A methionine, flanked by a tyrosine and a proline, marked one side of the site on the target, an adhesin from Vibrio. The helix of a 71-residue minibinder lay against it, while the binder's strands covered the neighbouring surface. All structures and outcomes described here were predicted by a model, and none came from an experiment.

Target sequence: MNKVKKIKNKVLLLVATIVSIPCSYANEFLTEDFYLTCTDTTFSKKEMISKVGSKINISGYGKTETNTIKSYMPLGKDGVLFFLEEEDGYNSSQKRLRSVTIEPLSGEIRIGYNIATIFKDSGNLLETYHKDYMDCR

Starting binder: DDSEFFSFSFRSGGAEIFAFYRSKNSKNDRFFVVVRRDGKYYLLFLTVKPGENPRAALLAAARRLLRFLRR

Predicted complex (target, then binder):
Amino acid sequence: MNKVKKIKNKVLLLVATIVSIPCSYANEFLTEDFYLTCTDTTFSKKEMISKVGSKINISGYGKTETNTIKSYMPLGKDGVLFFLEEEDGYNSSQKRLRSVTIEPLSGEIRIGYNIATIFKDSGNLLETYHKDYMDCR
Amino acid sequence: DDSEFFSFSFRSGGAEIFAFYRSKNSKNDRFFVVVRRDGKYYLLFLTVKPGENPRAALLAAARRLLRFLRR
Repeated sequence: MNKVKKIKNKVLLLVATIVSIPCSYANEFLTEDFYLTCTDTTFSKKEMISKVGSKINISGYGKTETNTIKSYMPLGKDGVLFFLEEEDGYNSSQKRLRSVTIEPLSGEIRIGYNIATIFKDSGNLLETYHKDYMDCR
Repeated sequence: DDSEFFSFSFRSGGAEIFAFYRSKNSKNDRFFVVVRRDGKYYLLFLTVKPGENPRAALLAAARRLLRFLRR
């Protein structure tokens, strides 16, 4: 009885240890909160971009936009694409989509904020928005 | 804004892919791509380098997303 119990416990520990080994994280922007001050390339003005838990915040000109991260995919070795919570457009026939790209490039961080509104039935484009941020620190 | 949008769509791997690009001053290097699969929507934005084939870059990005979504 003792030998079988000890063998079972050792096997369970090994299985639990193997299963508990965390996957390698390749991307700090995915796993960690961050607070960055960036330059808006259009107006050469600074905006703050932060990630706190599952939320992306973009603050500038006395306003803050907050969006919930729904899912993600890696971009290259050190970048990430966040897909943000979608919503209806001007009415329920439309879908408004948001995403944020974060790309380290030659020692600087580039961030892109993207919005597209489409008709659900056809997938036809209604409107888009894109903003580039540079010099994020 | 003075930009014109051009679009095309196709199906691949159980997903619908809608691609939109801006034409501005003879540069067509920026793309909005919407992938729809199982009632879920994914928005990508691509900047294509000079000399790259835009369609090939779009397909590569969409394939990468679709491969990741299988998880």

Each candidate carried several binder replacements and was compared with the parent sequence, the best design up to that point.

The first candidate was F18->M/Y41->N/L43->V. F18 had touched target G123, Y41 target E86, K95, L97 and I118, and L43 target L97, R98 and N114 to A116. Computed binding went down. N41 formed hydrogen bonds but left target K95, and V43 no longer reached target N114 or I115, suggesting that the smaller side chains covered too little surface.

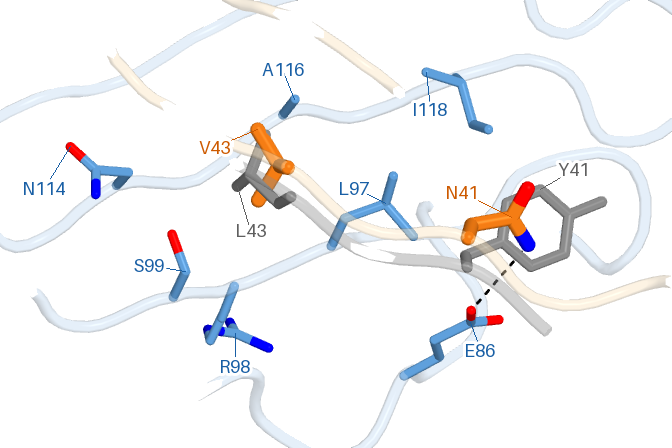
L43->V/Y41->N near target E86, L97 and A116, with old side chains gray, new ones orange and target residues blue. Here and below, any dashes link polar atoms that lie close in one sampled model; a bond that most other predictions lack is treated as absent in the text.

In F18->Y/R36->L/F45->L/R64->K, the parent's R36 had hydrogen-bonded to the backbone of target K120, F45 had packed against target N114 and H130, and R64 against target M73. The candidate ranked worse. Only position 36 lost its partner, though leucine at 45 may also have packed less fully than a ring.

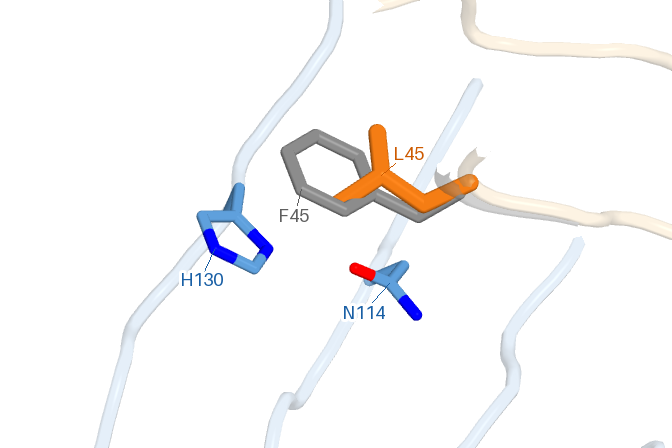
F45->L beside target N114 and H130.

F20->M/V34->S/L65->W altered hydrophobic contacts: F20 with target I118, N124 and L125, V34 with target L97 and I118, and L65 with target M73 and F83. By the model, it was much less likely to bind. M20 only grazed target L125 and S34 lost target L97, probably leaving this nonpolar patch poorly covered.

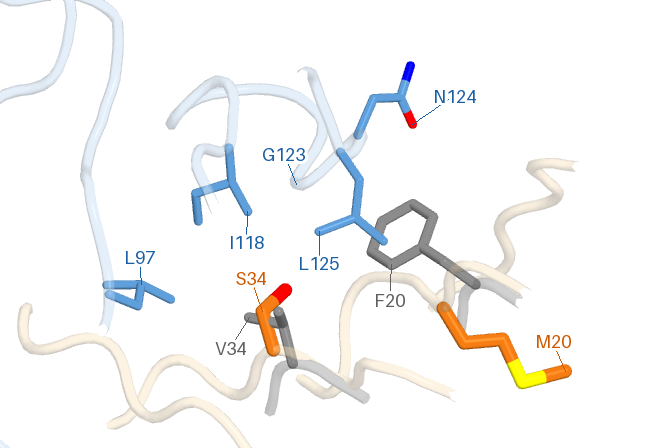
F20->M/V34->S near target L97, I118 and L125.

Next came F18->H/L43->W/F45->S, at residues that had faced target G123, L97 and H130, respectively. Computed binding fell sharply. The binder shifted, W43 lost the backbone hydrogen bond that L43 made with target S99, and S45 left target H130. Tryptophan may have been too bulky, and serine too small.

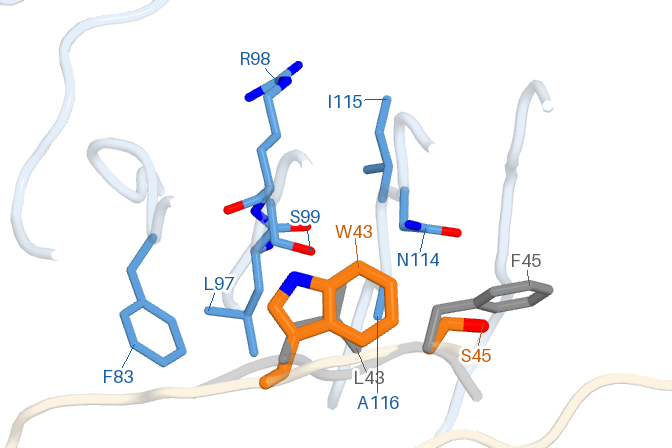
L43->W/F45->S near target L97, S99 and N114, with the old binder laid onto the new pose.

Y41->I/L43->I/L44->E/F68->L replaced much of the fourth strand's interface, including L44 against target L81, along with helix residue F68 against target Y72, M73 and P74. It ranked far worse. The model could not place the binder reliably; a charge facing a target leucine was one plausible cause.

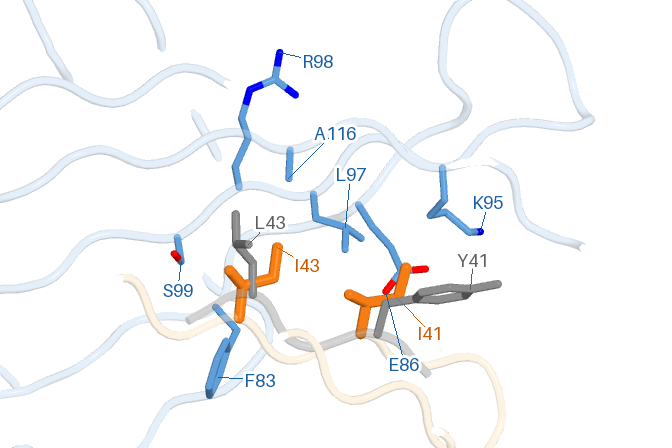
L43->I/Y41->I near target K95, L97 and A116, with the candidate laid onto the parent's pose.

R30->G/R36->E/R64->F exchanged arginines that had formed a salt bridge with target D132, bonded to target K120 and lain against target M73. Computed binding declined. F64 kept its partner, but G30 and E36 had none and the binder moved, suggesting that the polar links had helped position it.

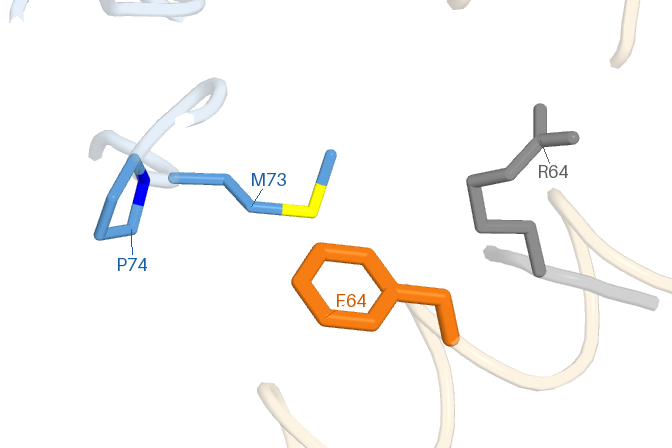
R64->F beside target M73 and P74.

In F18->Y/R36->F/L44->F, the original residues had met target G123, K120 and L81. The model found this candidate far less likely to bind. F44 added target M73 and F83, while the hydrogen bond at 36 and the binder's R30 salt bridge disappeared. The wider packing did not compensate, and the ring may have crowded the interface.

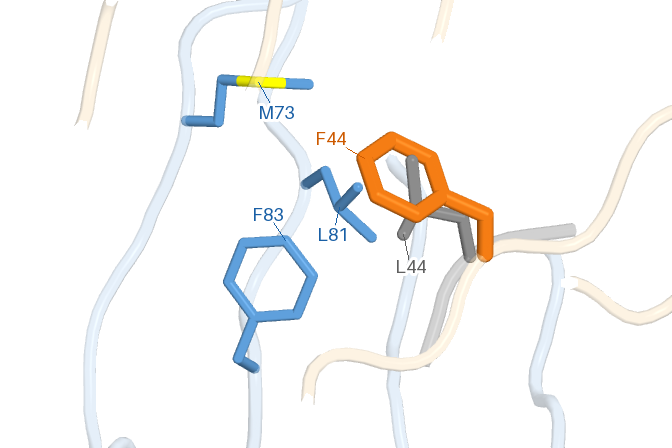
L44->F among target M73, L81 and F83.

F5->M/F20->L/R64->Q/F68->M involved loop residue F5, which had touched target L125 and T128, and residues facing target L125 and M73. Its rank was worse. M5 made no lasting contact, L20 kept only target L125, and M68 lost target Y72, consistent with broad aromatic rings suiting these surfaces.

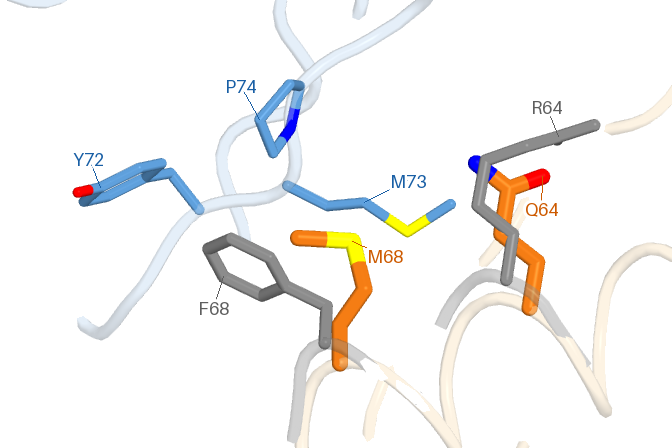
F68->M/R64->Q near target Y72, M73 and P74.

F18->V/F20->W/Y42->N changed the pair facing target loop residues G123 to L125, and a tyrosine resting on target F83. Computed binding dropped steeply. V18 scarcely reached the loop and W20, despite its size, touched only target L125. N42 stayed on target F83, but presumably offered it a poorer surface.

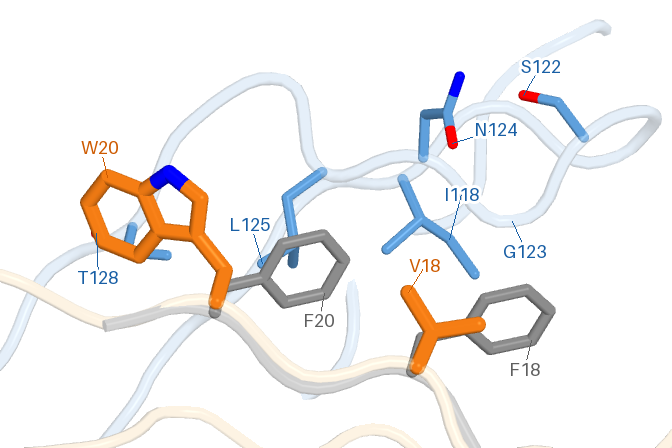
F20->W/F18->V near target G123, N124 and L125.

With R36->F/Y41->W/L65->N, the old partners included target K120 for R36, K95 and L97 for Y41, and M73 and F83 for L65. Binding became less likely, by the model. F36 touched nothing steadily, W41 traded target K95 for K120 and G123, and N65 left target F83. A polar amide probably suited that nonpolar patch poorly.

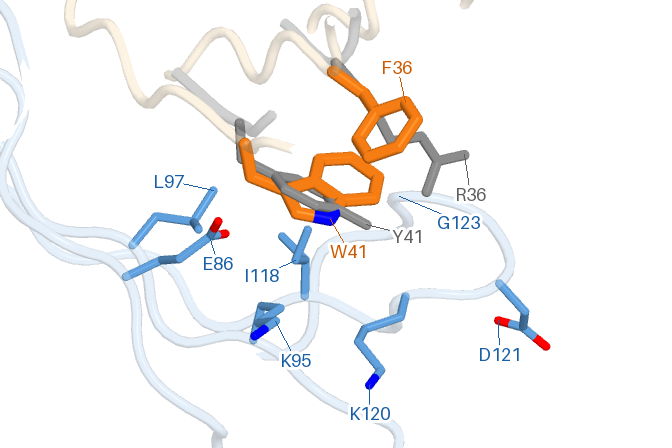
Y41->W/R36->F near target E86, L97 and K120.

R36->P/L43->F/F68->A replaced residues that had met target K120, L97 and Y72, among others. It ranked much worse and had no dependable pose. Proline may have disrupted the binder's strand, while alanine removed the ring that had covered target M73.

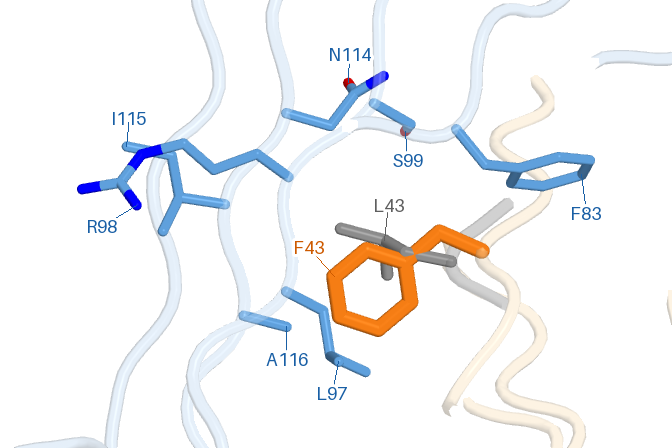
L43->F near target L97, S99 and A116, with the candidate laid onto the parent's pose.

In G13->R/F18->K/A56->R/R70->S, only F18 had been in steady contact, with target G123. Computed binding went up, and this became the parent sequence. K18 hydrogen-bonded to target N124 and the backbone of target S122, while binder R36 lost its bond to target K120. Lysine plausibly suited this polar loop, although the remote replacements may have contributed.

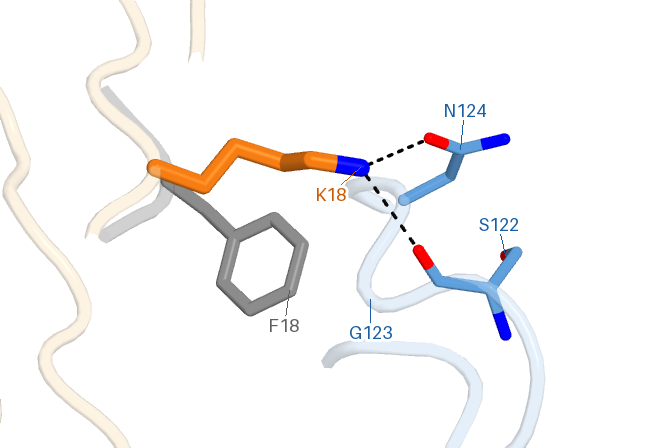
F18->K beside target S122, G123 and N124.

Y42->R/L43->K/F45->L/F68->W was built on that parent, where these residues had packed against target F83, L97, H130 and M73, respectively. The candidate was far less likely to bind, by the model. Its placement was uncertain, perhaps because positive charges now faced hydrophobic residues and lay near target R98.

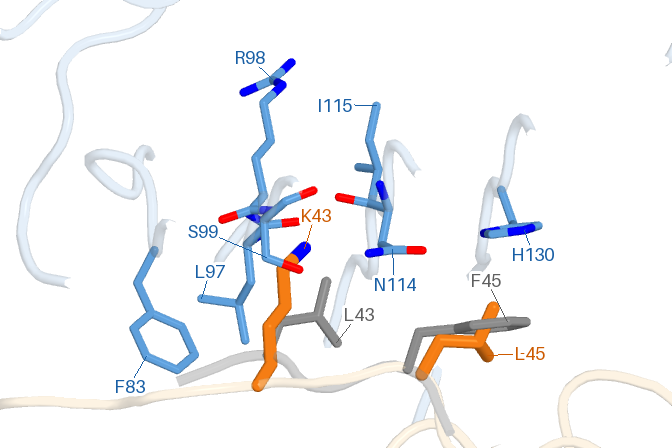
L43->K/F45->L near target L97, R98 and H130, with the candidate laid onto the parent's pose.

F32->Y/L43->I/F68->L was chemically conservative. F32 had spanned target T128 to H130, L43 had lain around target L97 and A116, and F68 over target Y72 to P74. Computed binding fell a long way. Y32 retained only target T128, L68 only M73, and I43 only L97 and A116, without the backbone bond to target S99. Exact shape evidently mattered as well as hydrophobicity.

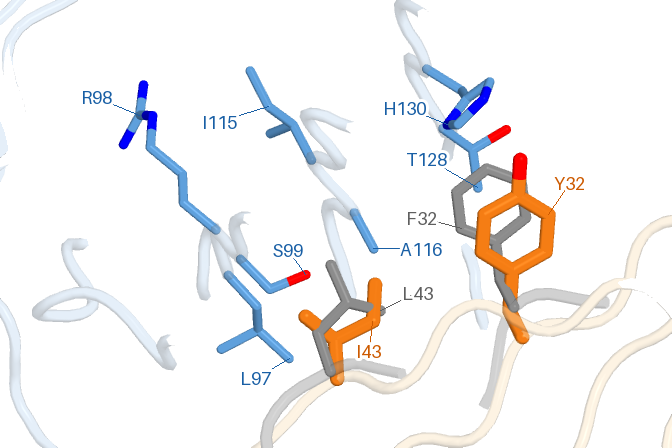
L43->I/F32->Y near target L97, A116 and T128.

Of the residues in K24->R/F32->W/L46->R, only F32 had held the target, at T128 to H130. The candidate ranked worse. W32 touched target N114, T128 and H130, and binder L65 lost target M73. These contacts did not clearly explain the result; arginine at 46 may have disturbed the binder's own packing.

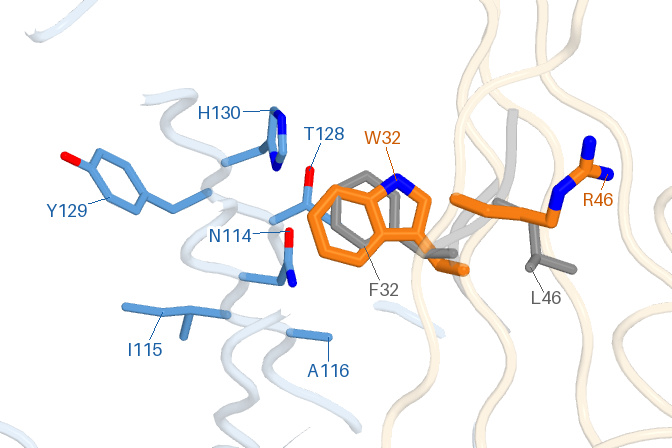
F32->W/L46->R near target N114, T128 and H130.

F32->V/K40->R/Y41->F again changed the ring over target T128 to H130, together with K40, which had brushed target E86, and Y41, which had packed against it and bonded to its backbone. Computed binding decreased. V32 reached only target T128, and both R40 and F41 left target E86. Reduced coverage in both areas was a likely cause.

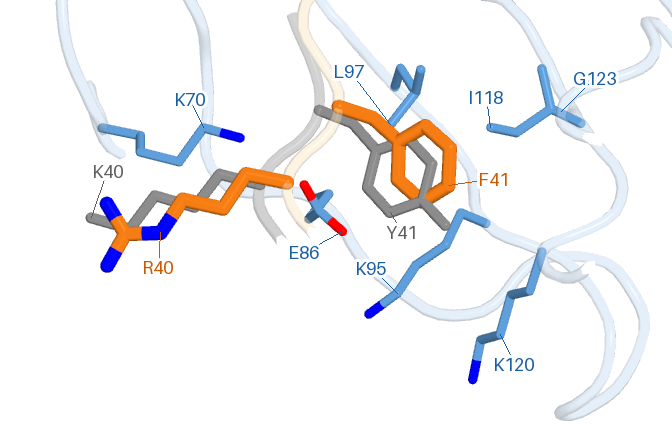
Y41->F/K40->R near target E86, K95 and L97.

In F32->W/K40->A/R67->D, F32 had covered target T128 to H130, K40 had grazed target E86, and R67 had had no steady partner. This candidate ranked better and was carried forward. W32 packed against target T128 and H130, while binder F5 regained target T128 and binder L44 met target F83. Since W32 had also appeared in a lower-ranked candidate, the gain could not be assigned to it alone.

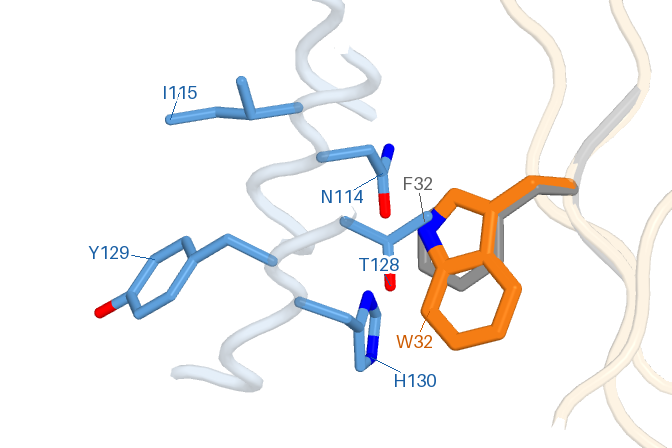
F32->W beside target T128 and H130.

That candidate was the best overall. It differed from the start by G13->R/F18->K/F32->W/K40->A/A56->R/R67->D/R70->S, and its interface was predicted with confidence.

Final binder: DDSEFFSFSFRSRGAEIKAFYRSKNSKNDRFWVVVRRDGAYYLLFLTVKPGENPRRALLAAARRLLDFLSR

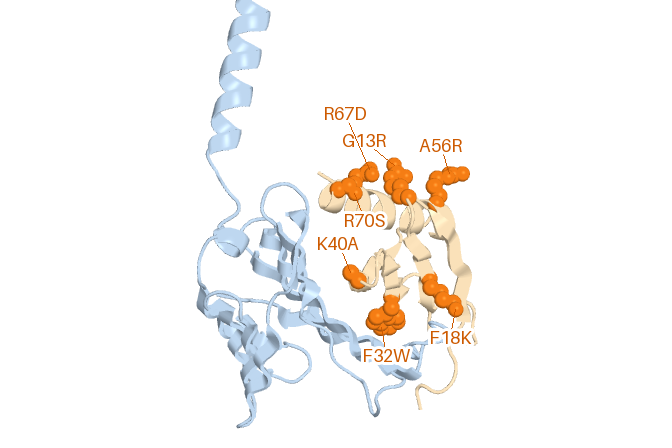
The final complex, with the target pale blue, the binder pale orange and side chains that differ from the start as orange spheres.

The predictions favored an intact fourth binder strand: Y41 over target E86, K95, L97 and I118, Y42 and L44 at target F83, L43 between target L97 and A116 with its backbone bonded to target S99, and F45 against target N114 and H130. They also favored nonpolar L65 and aromatic F68 around target M73, V34 on target L97 and I118, and phenylalanines at 5 and 20 on target L125. Position 32 accommodated phenylalanine or tryptophan over target T128 and H130, while the target's S122 to N124 loop appeared to suit a long hydrogen-bond donor such as lysine at 18.

The predictions disfavored charged or small polar side chains on the hydrophobic patches, and any replacement tried for binder L43 or F68, even a similar one. Because no replacement was tested alone, these preferences remained inferences from groups of changes.